A nanobody against an archaeal SnoaL-like protein

The surface this nanobody covers, on an archaeal SnoaL-like domain-containing protein, is a patch of prolines and aromatic rings bordered by aspartates and arginines. All structures and binding outcomes here are computed, with no affinity measurements behind them.

Target sequence: MTAEATIEAYYDALRAGDPLYPFFAASESIVKFGITDQLAGYDEIRASLREQTDTTEDWTVESRQLRVSEHESTAWFSDDVLMAWRSTEDGEHREHETRWNGTLRRDDDDWQFVGMHVSTADADTTSGSATTRESTATGGTGER

Starting nanobody: EVQLVESGGGLVQAGGSLRLSCVASGITFSDRGMAWYRQPPGNERDWVATIHRESTDYADSVKGRFTVSRDNAKNTLYLQMNSLEPEDTATYYCWDFRGNIWGQGTLVTVSS

In silico complex, binder last:
Amino acid sequence: MTAEATIEAYYDALRAGDPLYPFFAASESIVKFGITDQLAGYDEIRASLREQTDTTEDWTVESRQLRVSEHESTAWFSDDVLMAWRSTEDGEHREHETRWNGTLRRDDDDWQFVGMHVSTADADTTSGSATTRESTATGGTGER
Amino acid sequence: EVQLVESGGGLVQAGGSLRLSCVASGITFSDRGMAWYRQPPGNERDWVATIHRESTDYADSVKGRFTVSRDNAKNTLYLQMNSLEPEDTATYYCWDFRGNIWGQGTLVTVSS
């Protein structure tokens, strides 16, 4: 199986509200950066992604520029991804144009994430047409 | 190469129990993420339960009734299904997250 297929399966799991944490290496040394958080090690990643599954629904994930490189047992990727979901806690819809970067390692049989970084650009025009300057609150809560 | 074979399906009355097995070959089983999914007749495949290392998770519809476990010495994943309801009628599949591989499925029919 290719690293690209693993990344696409992760996006499918996110769209479906399926478990995400099994895609990560079960290691203390891995880090996942989400839009608003940093998760160090497998246990933090698992706990955070379980809570995400419990508190979000109606996911949209649009991969727009996925680029994947593989060399022996290592792979790295970048992507531009539109992400949207609804919070089950407050009913609010969230939407972000995000940038993804990450690293995978093949262990015996298949690819696992060993690092992932998801960010959004700080180009704050909440409506894209605002003409009045305001102090911008920090963005939404992406656990990606 | 990974191969997965499900067994243990059958016809059971509502309120009954079944235990499904999934035997894996071509892998070291111990730390792998594995899951059970089910496909009701005429519907899409739905997630049921996941095991990864020592951690387990369940879909809300089966919590408290189903238990996923594994025996690493036998390379076997189990799904213990109790208090079965007609809505549990489906073909059940095991899934290997690392290999991106499905088994062929085992049919469970729960009659009222």

Residues are numbered sequentially along each chain, not by an antibody scheme. Each variant is made from the template, the best design so far, and every change is to the binder.

Binder His52 in CDR2 lies against target Pro22 and hydrogen-bonds to target Tyr42, while Asn100 in CDR3 has no steady partner. Does H52W+N100W affect binding?

Result: It seems to, as predicted binding weakens greatly. No reliable pose emerges. Two bulky rings may be hard to accommodate, but neither can be blamed alone.

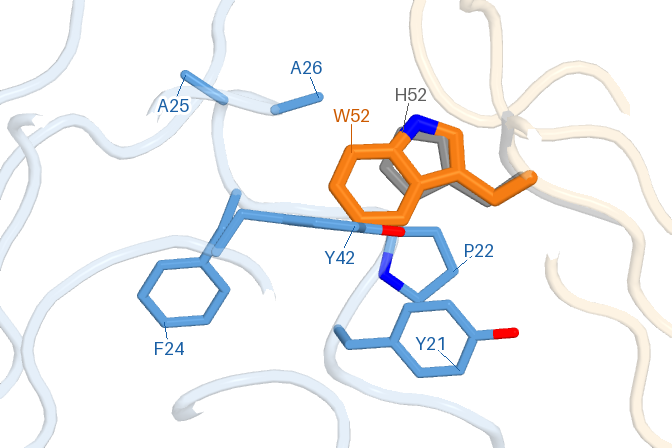
H52W laid onto the template's pose near target Pro22 and Tyr42, with the old side chain gray, the new one orange and target residues blue. Only one of the repeated predictions is pictured each time, with dashes for its possible hydrogen bonds; the discussion ignores those that don't recur across predictions.

Binder Phe97 in CDR3 rests on target Pro19, Pro22 and Phe23. Does F97Y reduce the binder's hold?

Result: No, the predicted hold becomes much firmer, and this variant becomes the template. Tyr97 still meets target Pro22 and Phe23 and hydrogen-bonds to the Pro19 backbone. The hydroxyl may help seat the binder, whose Trp47, Thr50 and Ser55 also gain contacts.

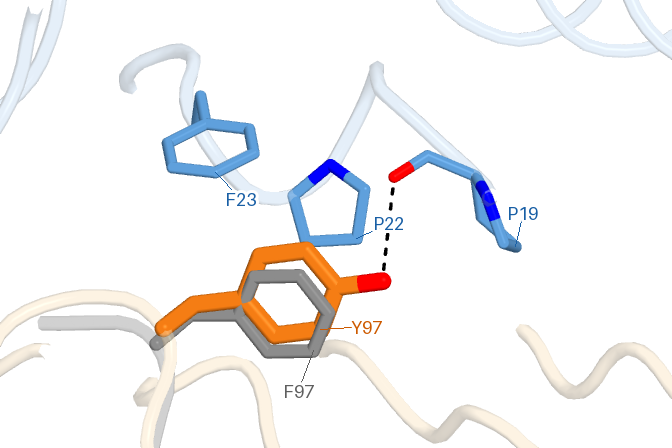
F97Y beside target Pro19, Pro22 and Phe23.

Binder His52 now touches target Tyr21, Pro22 and Tyr42, hydrogen-bonding to the last. What's the verdict on H52Y?

Result: Favourable, with better predicted binding, and the change is kept. Tyr52 retains the packing and hydrogen-bonds instead to target Gln112 and the Phe24 backbone, probably thanks to its longer reach.

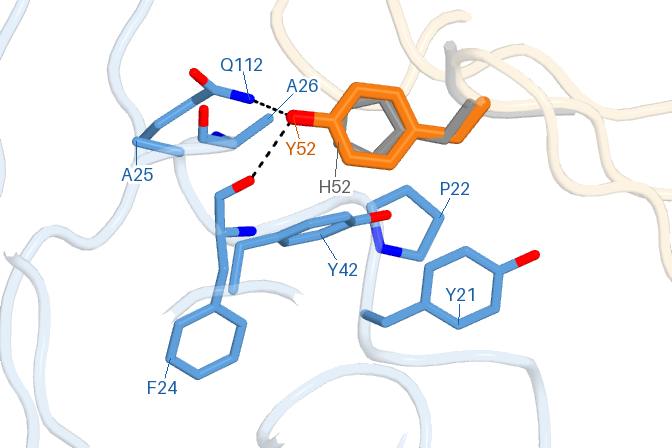
H52Y among target Tyr21, Pro22, Phe24, Tyr42 and Gln112.

Binder Tyr97 bonds to the target's Pro19 backbone and leans on its Pro22 and Phe23. Is Y97H a help, a hindrance or neither?

Result: A large hindrance to predicted binding. The binder cannot be placed with confidence; perhaps the smaller, more polar ring covers this nonpolar patch poorly.

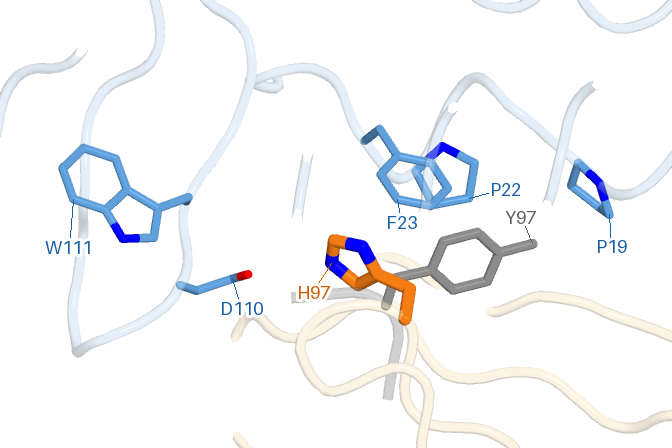
Y97H near target Pro19, Pro22 and Phe23.

Binder Asp57 in CDR2 forms a salt bridge with target Arg50 and a hydrogen bond with target Tyr21. Would D57K strengthen the grip?

Result: No, the modelled grip weakens sharply, leaving no dependable pose. Reversing the charge probably turns attraction to the arginine into repulsion.

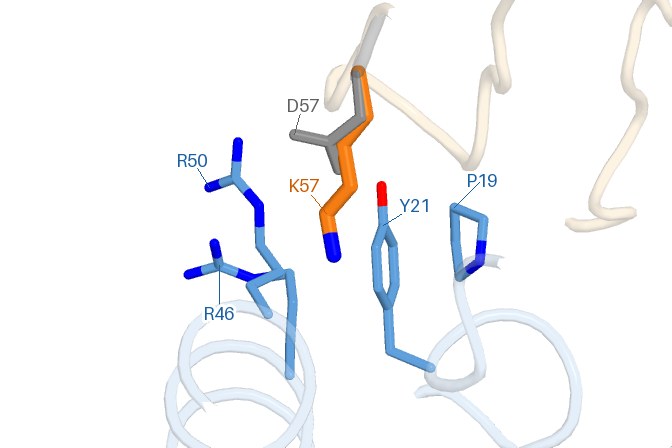
D57K laid onto the template's pose near target Tyr21, Arg46 and Arg50.

Binder Gly33 in CDR1 only grazes target Pro22. Were the binder to carry G33A, how would it fare?

Result: Far worse than the template, by prediction. Ala33 presses on that proline, but binder Thr50 and Ser55 lose contacts and Tyr97 loses its hydrogen bond. Even a methyl group seems enough to shift the fit.

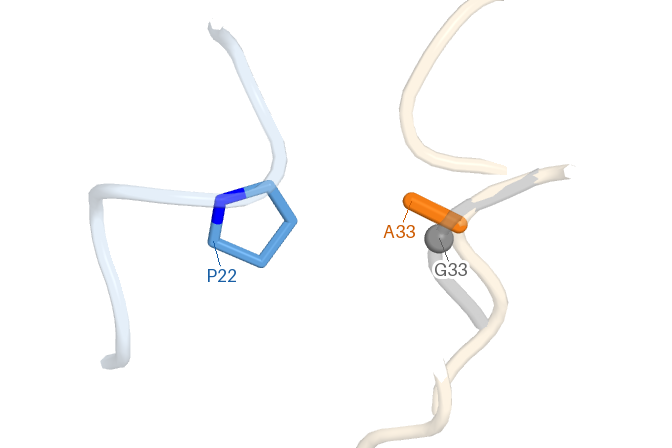
G33A beside target Pro22.

Binder Tyr97 engages target Pro19, Pro22 and Phe23. Does Y97K affect binding?

Result: It seems to, with weaker binding predicted. Lys97 keeps target Phe23, forms a salt bridge with Asp110 and bonds to the Trp111 backbone. These gains apparently do not repay leaving both prolines.

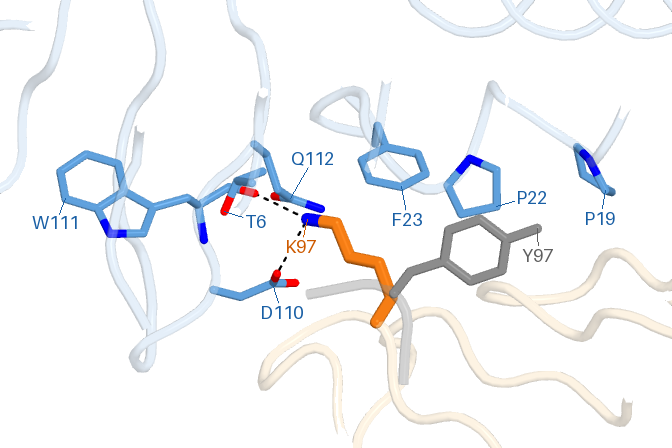
Y97K with target Pro19, Pro22, Phe23, Asp110 and Trp111.

Binder Ser55 in CDR2 sits against target Tyr21. Does S55R loosen the hold?

Result: Yes, the computed hold is greatly reduced. Arg55 lies against target Arg46, and the like charges probably cost more than binder Asp57 gains from a new salt bridge to that same arginine.

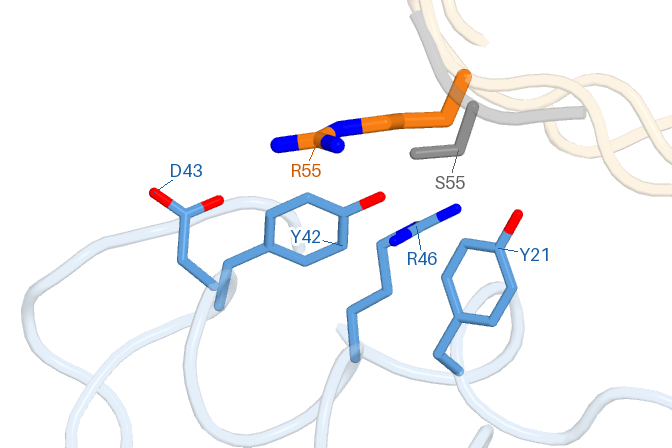
S55R near target Tyr21 and Arg46.

In CDR2, binder Thr50 touches target Pro19, and binder Arg53 touches target Ala26 and Tyr42. What's the verdict on T50F+R53V?

Result: Unfavourable, with much weaker predicted binding and no trustworthy pose. Crowding at position 50 or lost reach at 53 could be responsible, but the pair does not separate them.

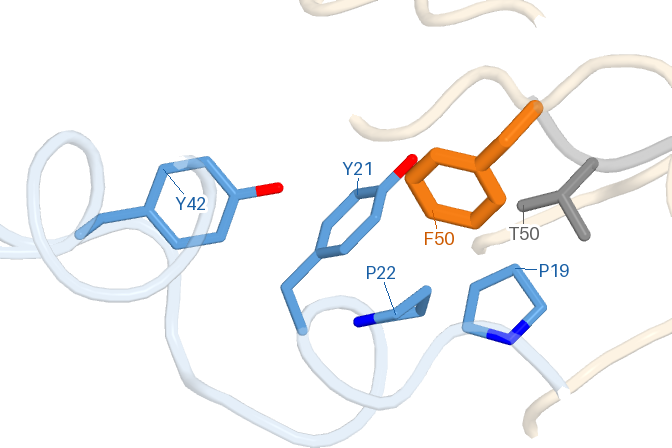
T50F near target Pro19, Tyr21, Pro22 and Tyr42.

Binder Arg32 in CDR1 makes a salt bridge with target Asp110. Does R32H help, hinder or do neither?

Result: It hinders predicted binding. His32 scarcely reaches the aspartate, and binder Arg98 and Asn100 each lose a contact. A shorter, mostly neutral side chain is probably a poor partner for this acidic edge.

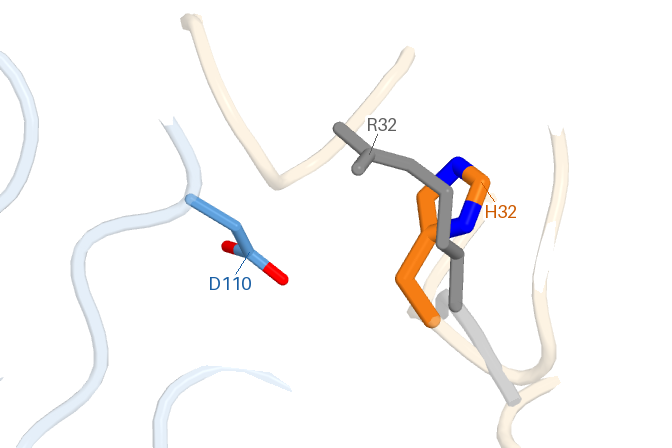
R32H beside target Asp110.

Binder Arg53 lies along target Ala26 and Tyr42. Would R53A tighten the grip?

Result: No, it weakens the predicted grip. Ala53 keeps only target Tyr42, and binder Thr50 and Ser55 lose their packing, suggesting that the long side chain helps position CDR2.

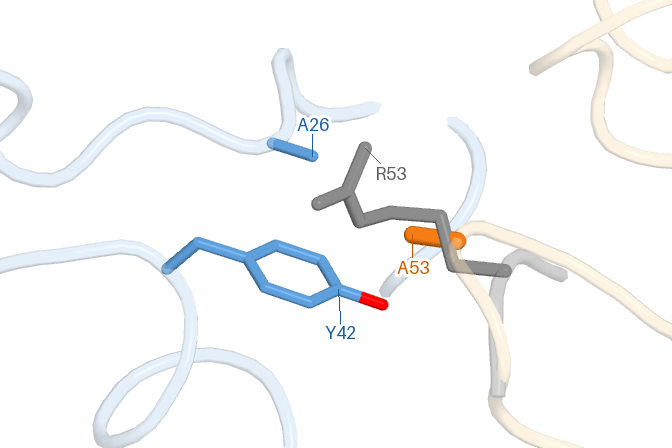
R53A with target Ala26 and Tyr42.

In CDR3, binder Gly99 brushes target Met1 and Asp110, while binder Asn100 now rests on that methionine. How would a binder carrying G99T+N100L fare?

Result: Better than the template, by prediction, and both changes carry forward. Thr99 remains at the margin, whereas Leu100 spans target Met1 and the helix residues Ala5 and Ala9. This nonpolar packing is a plausible cause, though neither change is tested alone. Binder Tyr97 loses its hydrogen bond, so that bond appears dispensable.

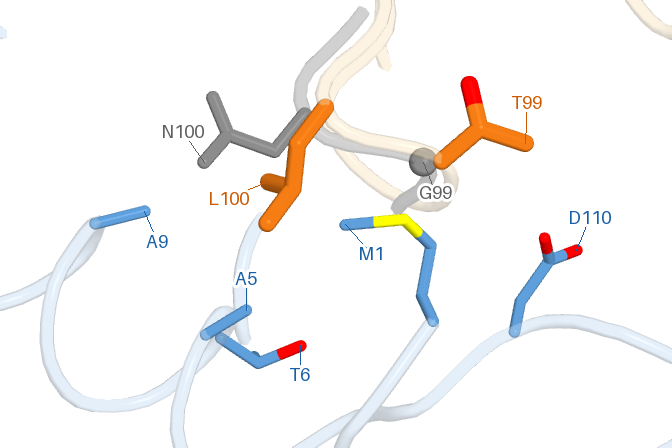
G99T+N100L near target Met1, Ala5, Ala9 and Asp110.

Binder Gly33 skims target Pro22, and binder Thr50 meets target Pro19. Does G33E+T50N affect binding?

Result: It seems to, as computed binding falls steeply and the pose becomes uncertain. Glutamate may crowd a site where alanine already fared badly, although Asn50 could contribute.

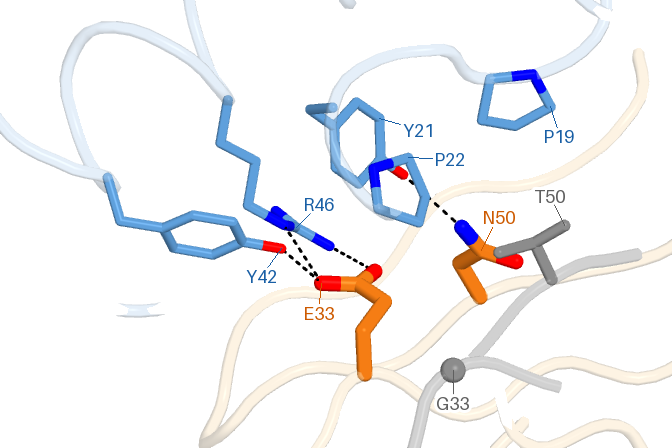
G33E+T50N near target Pro19, Tyr21 and Pro22.

Binder Tyr97 now rests on target Pro22 and Phe23. Does Y97R reduce the hold?

Result: Yes, the predicted hold is much reduced. Arg97 keeps both contacts, pairs with target Asp110 and bonds to the Pro22 and Trp111 backbones. However, binder Arg98 loses target Asp107 and Gln112, and binder Ser55 loses target Tyr21. The new bonds may come at the neighbours' expense.

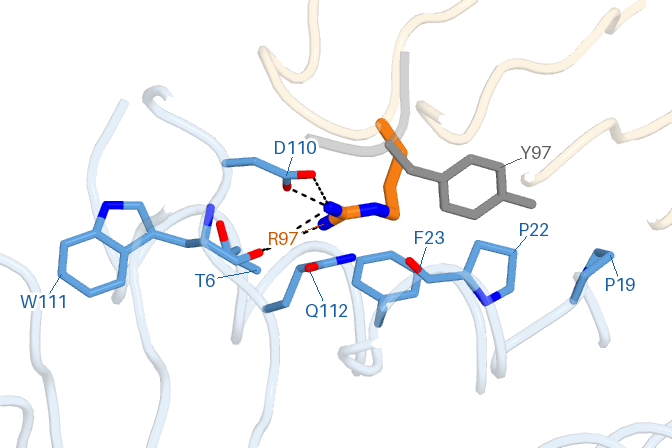
Y97R with target Pro22, Phe23, Asp110 and Trp111.

Binder Asp57 bonds to target Tyr21 and Arg50, while binder Tyr97 covers target Pro22 and Phe23. What's the verdict on D57W+Y97W?

Result: Strongly unfavourable for predicted binding, with no convincing pose. The pair removes a salt-bridging charge and adds bulk at both sites, and either could matter.

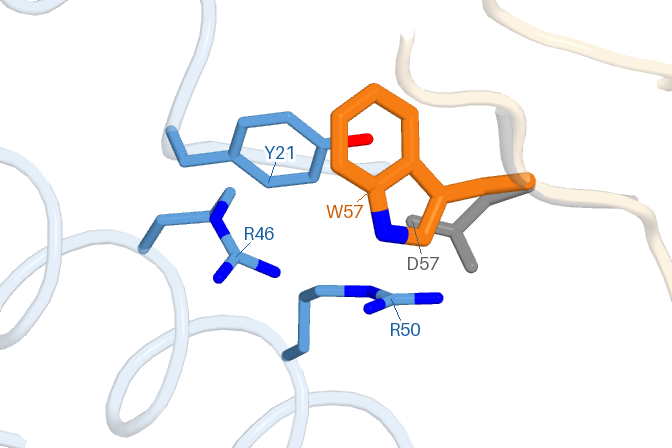
D57W laid onto the template's pose near target Tyr21, Arg46 and Arg50.

Binder Leu100 nestles against target Met1, Ala5 and Ala9. Is L100W a help, a hindrance or neither?

Result: A major hindrance in the prediction. Trp100 keeps those partners and adds target Thr6, and binder Tyr97 regains its hydrogen bond. Yet binder Trp95 leaves target Phe23, and binder Arg98 loses its salt bridge to target Asp107. The large ring probably displaces other parts of CDR3.

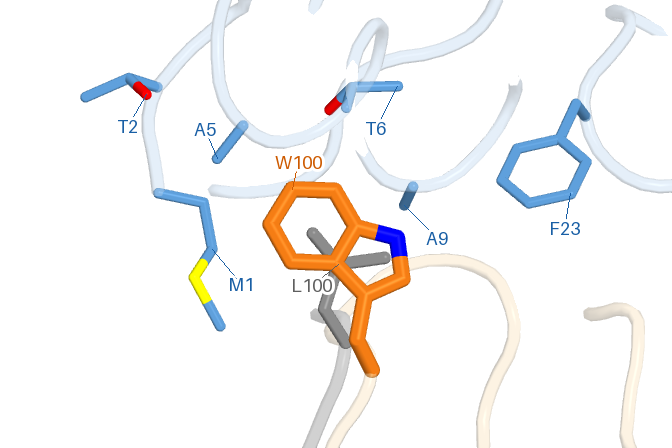
L100W near target Met1, Ala5, Thr6, Ala9 and Phe23.

The best design overall carries H52Y+F97Y+G99T+N100L and is predicted to bind far better than the start, with a confidently modelled interface.

Its sequence: EVQLVESGGGLVQAGGSLRLSCVASGITFSDRGMAWYRQPPGNERDWVATIYRESTDYADSVKGRFTVSRDNAKNTLYLQMNSLEPEDTATYYCWDYRTLIWGQGTLVTVSS

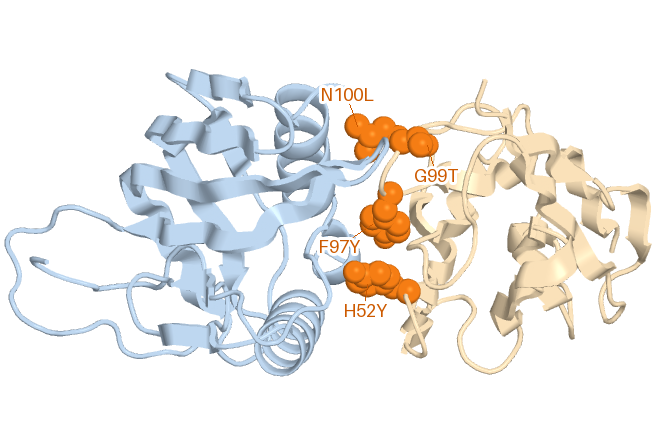
The whole final complex, with the target pale blue, the binder pale orange and side chains that differ from the start as orange spheres.

Against this target, the predictions favour tyrosines at binder positions 52 and 97, covering target Pro22 and its aromatic neighbours. At 97, tyrosine beats phenylalanine, histidine, lysine and arginine, even when the substitute adds a salt bridge. Leucine at 100, introduced with threonine at 99, suits the nonpolar start of the target chain.

Around this centre, the predictions favour complementary charges: binder Asp57 facing target Arg50, and binder Arg32 and Arg98 facing target Asp110 and Asp107. They also favour keeping glycine at 33, a small serine at 55 and a long arginine at 53. Binder Thr50 is replaced only in paired changes, so its needs are less certain. The things to avoid are positive charge at 55 or 57, added bulk at 33, tryptophan at 100, and new contacts that cost neighbouring residues their own.